Mutating a minibinder against a Sphingomonas DUF6894 protein

The target was a DUF6894 domain-containing protein from Sphingomonas.

Target sequence: MLKVETPLCFKLLNLMTTYIFRVRTPDNIVHQVQCNELPDLDAAMAQAQRYARTLVRNPVRRGARTIGGALDVEVADRAIARLLLSEVAIQIS

Starting minibinder: MSEVLKEVREEVSEELKEEGDGLILEGFDYINKKGKERELSHLIIIPDEEGKAQMSASVDKKPVASKEVKLEDVLDDFMEMVEEVEKEN

Computed backbone of the complex, before any changes:
């Protein structure tokens, strides 16, 4: 009913979206590992790639044969994307 | 309890020796003070900025904690978390 005056530059700054990043283990244990305010899905996926690489880098370096699980990207309590940790590990091998 | 700590310390040191990267540890079995077998199912650590990390853990396949910690305090905060989980008995 009442409209609140909002400066144009303040509106542009409020175009961020909260993305939640969760690790899902192969046995379906879910861990929230990060939460970021990001401008769009492309930024969220780039951040998800960085988190996933951080998690798998040492297993890849030591030659682990099995790297399981996923990193899920969520908005408004819905998973909208998933990175398989095994696929990320292959990309950096 | 001290045996679990030694195993966790060694695994954390091995996983982080190349650079303070993140880690996922799984499948640490321990025996609590009451003699009951428990499983640290996962310990997940992702560094963030300024020498800090997000630490998340599960015991007996249930998430029990997720918190931001200083990287230098990870083992102490892990032990505090285990002690808190064991108080639920």
């Amino acid at each position: 009913m009442l409209k609140v005056e909002t400066p144009l530059c303040f509106k542009l700054l409020n175009l961020m979206t909260t993305y939640i990043f969760r690790v899902r283990t192969p046995d379906n244990i879910v861990h929230q590992v990060q939460c970021n305010e990001l401008p769009d899905l492309d930024a969220a996926m780039a951040q998800a790639q960085r988190y996933a690489r951080t998690l798998v880098r040492n297993p890849v370096r030591r030659g682990a044969r099995t790297i399981g699980g996923a990193l899920d990207v969520e908005v408004a309590d819905r998973a909208i994307a998933r990175l398989l940790l095994s696929e990320v590990a292959i990309q950096i091998s | 309890m001290s045996e679990v700590l030694k195993e966790v310390r060694e695994e954390v040191s091995e996983e982080l020796k190349e650079e303070g990267d993140g880690l996922i540890l799984e499948g640490f079995d321990y025996i609590n003070k009451k003699g009951k077998e428990r499983e640290l199912s996962h310990l997940i650590i992702i560094p963030d900025e300024e020498g800090k990390a997000q630490m998340s853990a599960s015991v007996d396949k249930k998430p029990v904690a997720s918190k931001e910690v200083k990287l230098e305090d990870v083992l102490d905060d892990f032990m505090e978390m285990v002690e808190e989980v064991e108080k639920e008995n």

All structures and binding outcomes here were computed, not measured.

1. Under the binder mutations D21->Y, S56->L and K61->W, predicted affinity fell sharply. D21 had formed salt bridges with target R57 and R61, S56 a hydrogen bond with target H31, and K61 a salt bridge with target D27. The mutant could not be placed reliably on the target, and any of the bulky replacements might have been responsible. The starting sequence remained the working design.

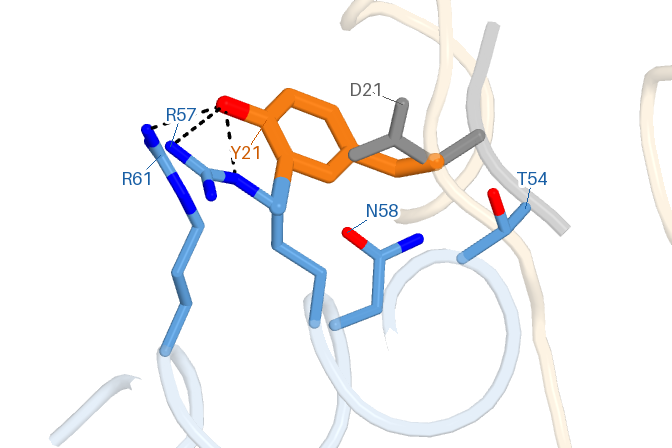
D21->Y, with the old side chain in gray, the new in orange, and target T54, R57, N58 and R61 in blue. The close-ups each come from a single predicted structure, whose polar contacts are dashed; a bond that most other predictions lack is treated as absent in the text.

2. For I44->T, S56->L and S66->T, the affinity prediction was a steep decline from the working design. I44 had rested against target V23 and H31, while S66 had hydrogen-bonded to the backbone of target Q32. No dependable complex emerged. Suspicion fell on S56->L, shared with the first mutant, although it was not isolated.

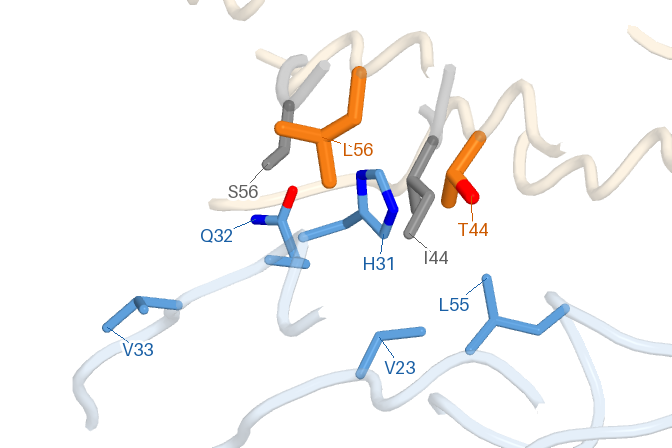
I44->T and S56->L near target V23, H31, Q32 and V33.

3. P63->V improved predicted binding relative to the working design. Proline had touched target I29, whereas valine lay against target H31. Position 63 sat in the binder's fourth strand, where a beta-branched residue probably suited the backbone better than proline did. The mutation was kept.

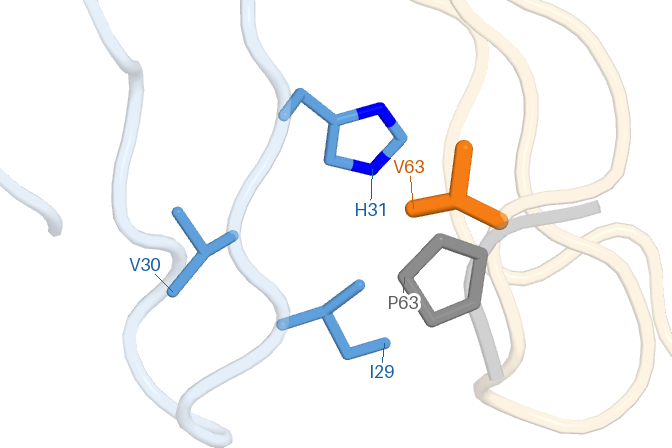
P63->V beside target I29, V30 and H31.

4. According to the model, G22->A greatly decreased binding. This loop glycine had made a main-chain hydrogen bond to the backbone of target T54, and with alanine no convincing bound arrangement was found. The loop may have lacked room for a methyl group, or needed backbone angles that favor glycine.

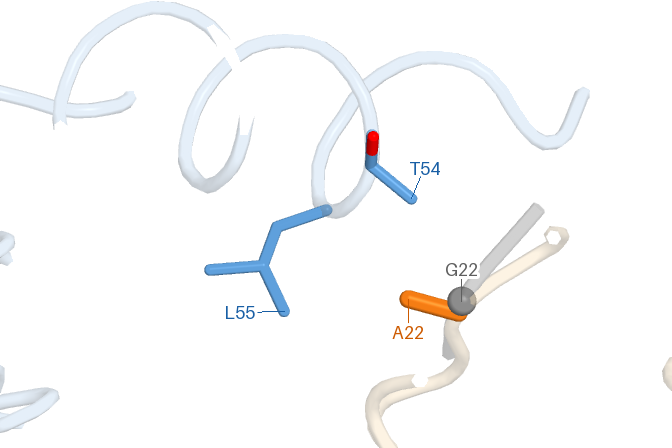
G22->A with target T54 and L55.

5. With E15->K and R38->K, computed affinity was lower than the working design's. In the first helix, E15 had hydrogen-bonded to target N58 and paired with target R62; lysine merely leaned on target N58 and V60. Binder E11, I24 and L25 gained contacts with target V60, but D21 lost target R61 and G22 lost target T54. Position 38 never steadily touched the target, making the charge reversal the likelier cause.

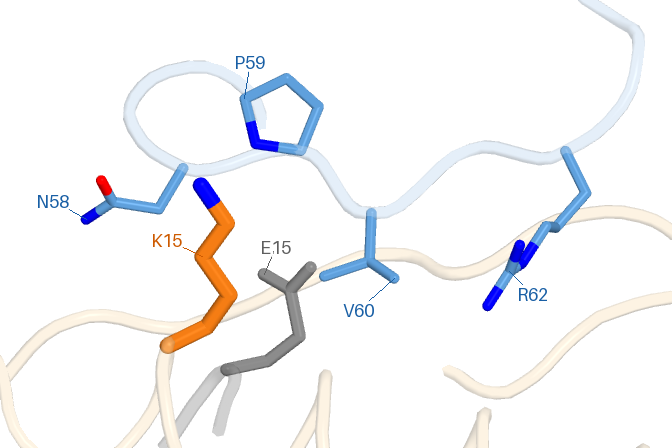
E15->K near target N58, V60 and R62.

6. Together, E15->K, H42->E and Q54->P were a large loss for predicted binding. H42 had contacted target T25 and Q54 target V33, but the mutant's placement was too uncertain to assign new contacts. Besides repeating the charge reversal, it put proline into the third strand, possibly disrupting the binder's sheet.

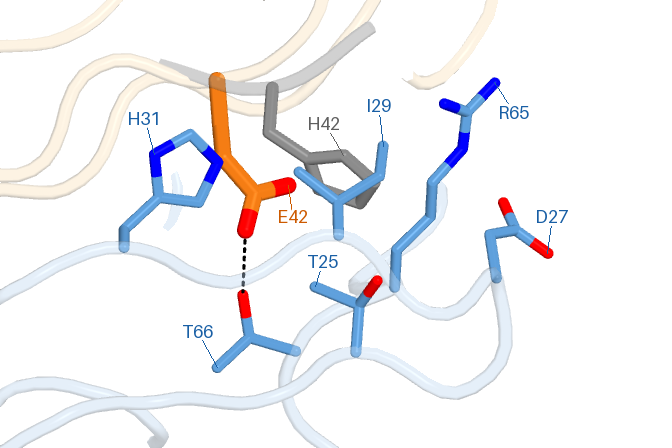
H42->E with target T25, D27, I29 and H31.

7. Under G22->S and I24->D, modelled affinity dropped steeply, and no reliable complex formed. I24, in the first strand, had lain against target L55, a nonpolar partner poorly suited to aspartate. Given the alanine result, however, replacing G22 might have been enough by itself.

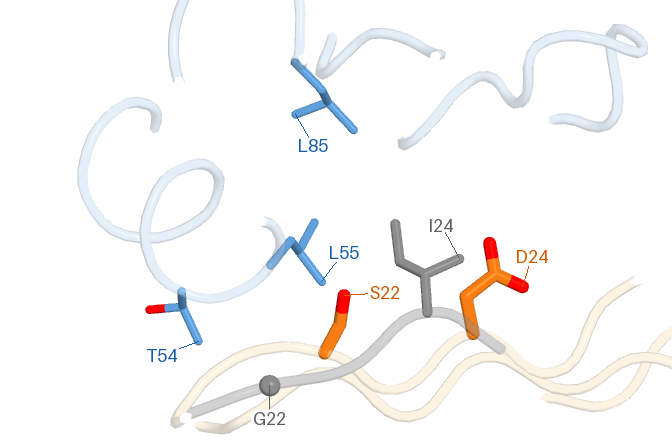
G22->S and I24->D laid onto the earlier design's pose, with target T54, L55 and L85.

8. The prediction for E18->D, I46->V and E68->K was an improvement in affinity over the working design. In the second strand, V46 retained isoleucine's contacts with target V33, Y51 and L55, and added packing and a backbone hydrogen bond to target Q34. K68 grazed that glutamine, while D18 had no steady partner. Elsewhere, binder E49 paired with target R50, I44 reached target V33, and G22 bonded further to target T54. The smaller valine may have allowed a closer fit, but the effects were not separated. All three mutations were carried forward.

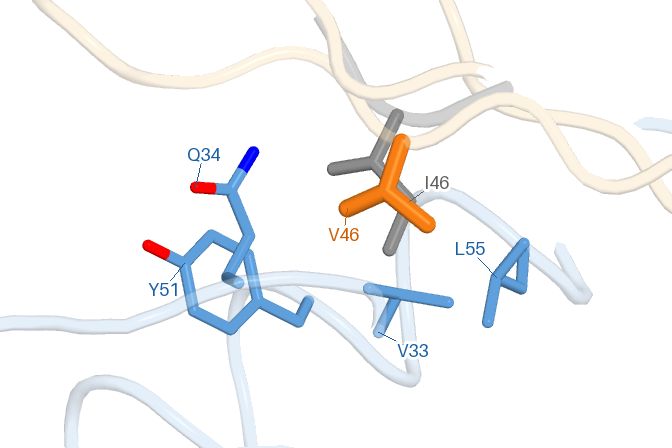
I46->V among target V33, Q34, Y51 and L55.

9. V46->I, V63->P and K68->E greatly reduced expected binding. These reversions removed the contacts of positions 46 and 68 with target Q34 and returned position 63 from target H31 to I29. The E49 salt bridge and the added G22 bond also vanished. Since D18 remained, it apparently could not sustain the earlier gains alone.

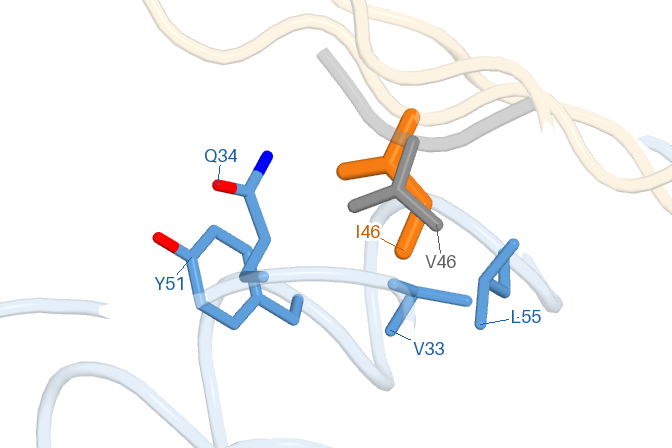
V46->I among target V33, Q34, Y51 and L55.

10. In the model, I24->A decreased binding. Alanine still touched target L55, but binder G22 lost its added bond to target T54. The larger isoleucine probably covered the leucine better and steadied the neighboring loop.

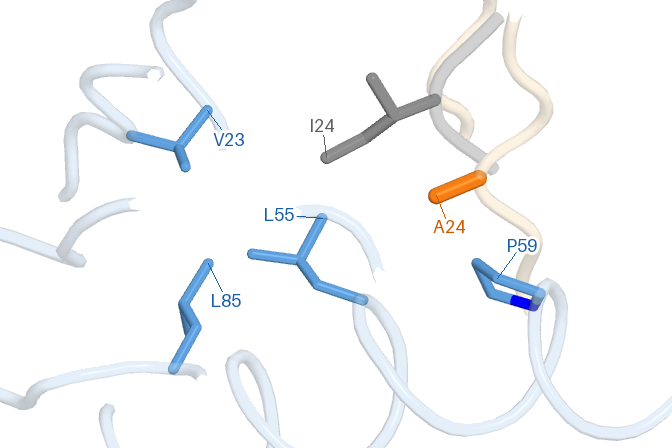
I24->A with target V23, L55, P59 and L85.

11. The mutant carrying E15->W, G22->L and H42->I had far lower predicted affinity than the working design. Its position on the target was unresolved. Tryptophan could not reproduce the salt bridge to target R62, and the histidine against target T25 was gone, but the result also matched every earlier replacement of G22.

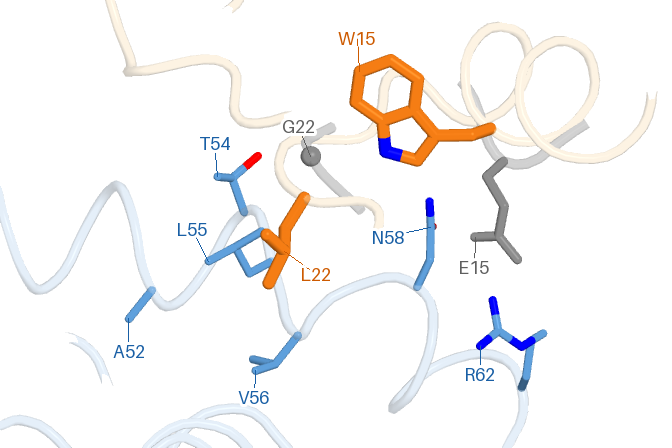
G22->L and E15->W laid onto the earlier design's pose, with target T54, L55, N58 and R62.

12. The pair E49->V and S56->Q was a heavy loss for modelled binding, leaving no trustworthy complex. Valine removed the loop charge that had paired with target R50. Glutamine, although polar, may have been too long to replace serine against target H31.

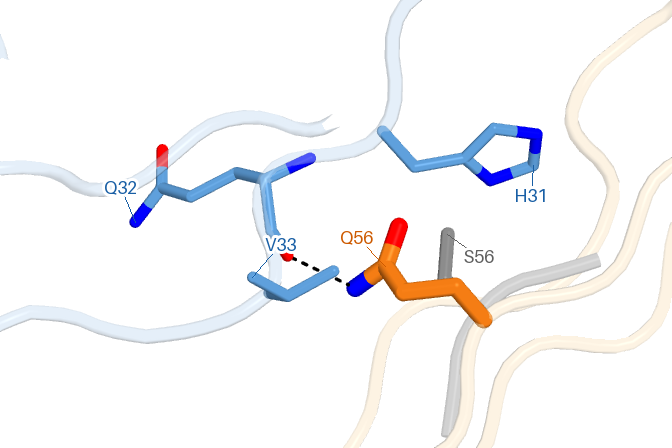
S56->Q beside target H31, Q32 and V33.

13. Under I44->Y, E49->T and S58->N, computed affinity went down sharply. I44 had fitted against target V23, H31 and V33, E49 had paired with target R50, and S58 had hydrogen-bonded to target H31. Crowding and loss of charge were both plausible causes, but no credible bound structure was available to distinguish them.

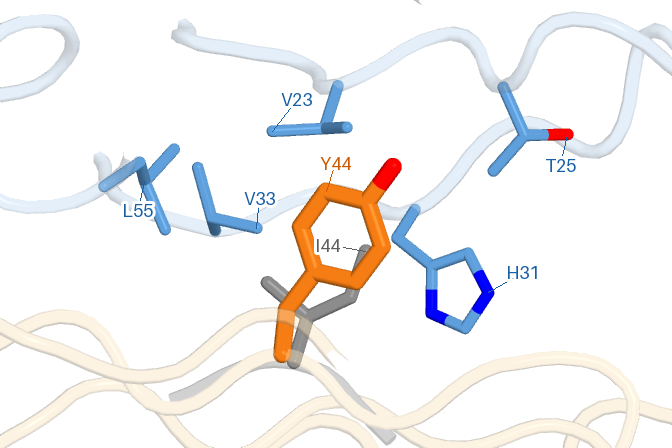
I44->Y laid onto the earlier design's pose, with target V23, H31 and V33.

14. For Q54->L, the prediction was a decline in affinity from the working design. Leucine met target V33 as glutamine had, yet the E49 salt bridge and the added G22 bond were lost. The local contacts did not explain those changes.

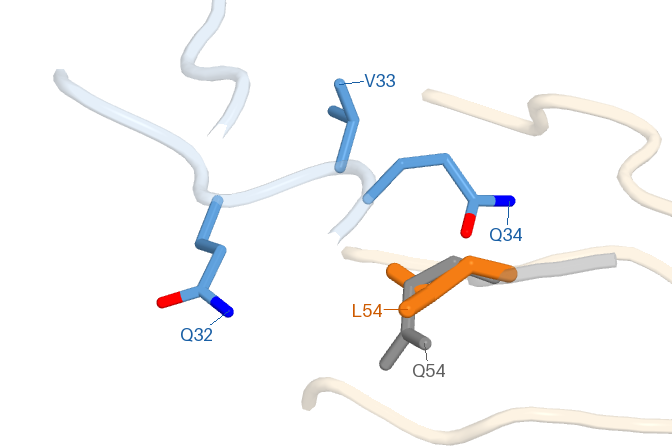
Q54->L beside target Q32, V33 and Q34.

15. D21->S improved modelled binding. The loop exchanged salt bridges with target R57 and R61 for a hydrogen bond to R57. Binder P47 came to rest on target T54, while G22 gave up its added bond, which was thus not essential. The smaller residue may have let the loop settle more comfortably. S21 joined the working design.

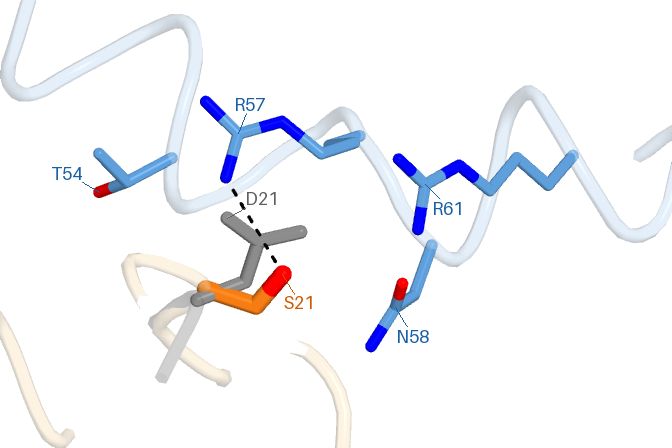
D21->S with target T54, R57, N58 and R61.

16. According to the model, S56->Y strongly decreased binding, and the binder found no well-defined placement. Serine had both hydrogen-bonded to target H31 and nestled against it. This single mutation supported what the leucine and glutamine mutants had suggested: the site probably had room only for a small side chain.

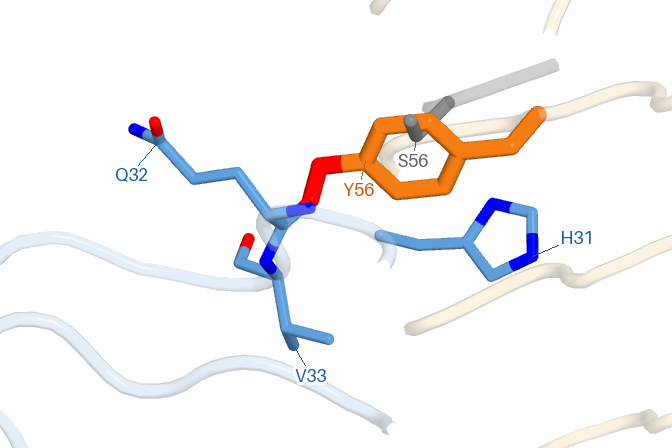
S56->Y beside target H31, Q32 and V33.

17. With Q54->S and L71->Y, predicted affinity was higher than the working design's. Serine stayed against target V33 and added a hydrogen bond to its backbone, although binder I44 lost that valine and K61 lost its salt bridge to target D27. Position 71, in the second helix, had no lasting target contact before or after. Serine was therefore the likelier contributor, though not tested alone. Both were kept.

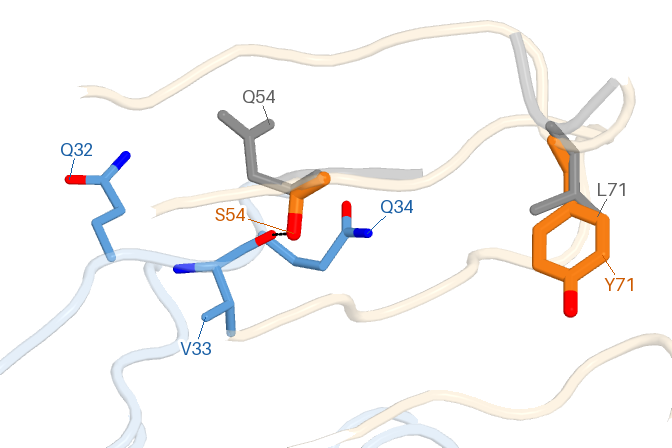
Q54->S and L71->Y, with target Q32, V33 and Q34.

18. Combining D18->F with V63->T was a large loss for predicted binding. D18 had by now formed a salt bridge with target R61, which phenylalanine replaced with simple packing. Threonine only brushed target V30 and H31, where valine had sat against the histidine. Hydrogen bonds from binder S58 to target H31 and from E49 to target Q47 disappeared, although K61 regained target D27. Either mutation could have been responsible, and neither was kept.

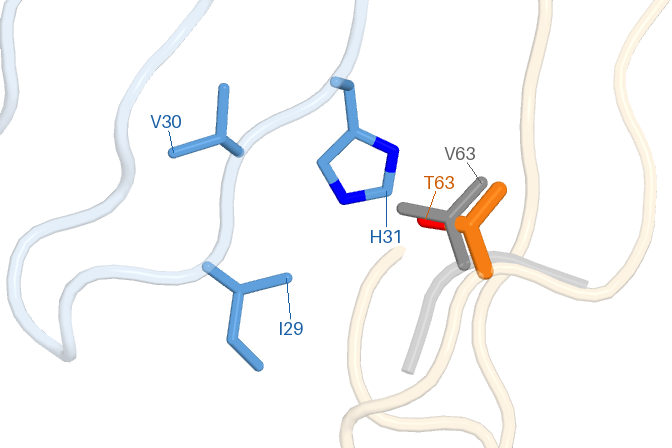
V63->T beside target I29, V30 and H31.

The best design was mutant 17, carrying E18->D, D21->S, I46->V, Q54->S, P63->V, E68->K and L71->Y. It was predicted to bind far better than the start, with a confidently modelled interface.

Final sequence: MSEVLKEVREEVSEELKDEGSGLILEGFDYINKKGKERELSHLIIVPDEEGKASMSASVDKKVVASKKVKYEDVLDDFMEMVEEVEKEN

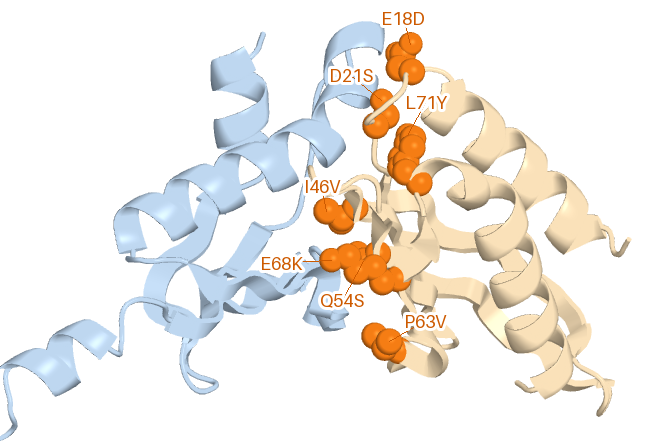
The final complex, with the target in pale blue, the binder in pale orange, and side chains that differ from the start as orange spheres.

The predictions favored a binder whose sheet met the target with moderately sized nonpolar side chains: I24 against target L55, I44 against target V23 and H31, V46 against target V33, Y51 and L55, and V63 against target H31. Beside these, they favored small hydrogen-bonding residues, with S54 reaching the backbone of target V33, and S56 and S58 engaging target H31.

Along the target's helix, the preferred design held G22 against target T54 and had serine rather than aspartate at position 21. Its acidic E15, D18 and E49 faced target R62, R61 and R50 respectively, though these positions were changed only in combinations.

The clearest things to avoid were any side chain at binder position 22, bulk at 56, alanine at 24, leucine at 54 and proline at 63. Combined mutants also argued, less firmly, against lysine at 15 and against removing the acids that paired with those target arginines.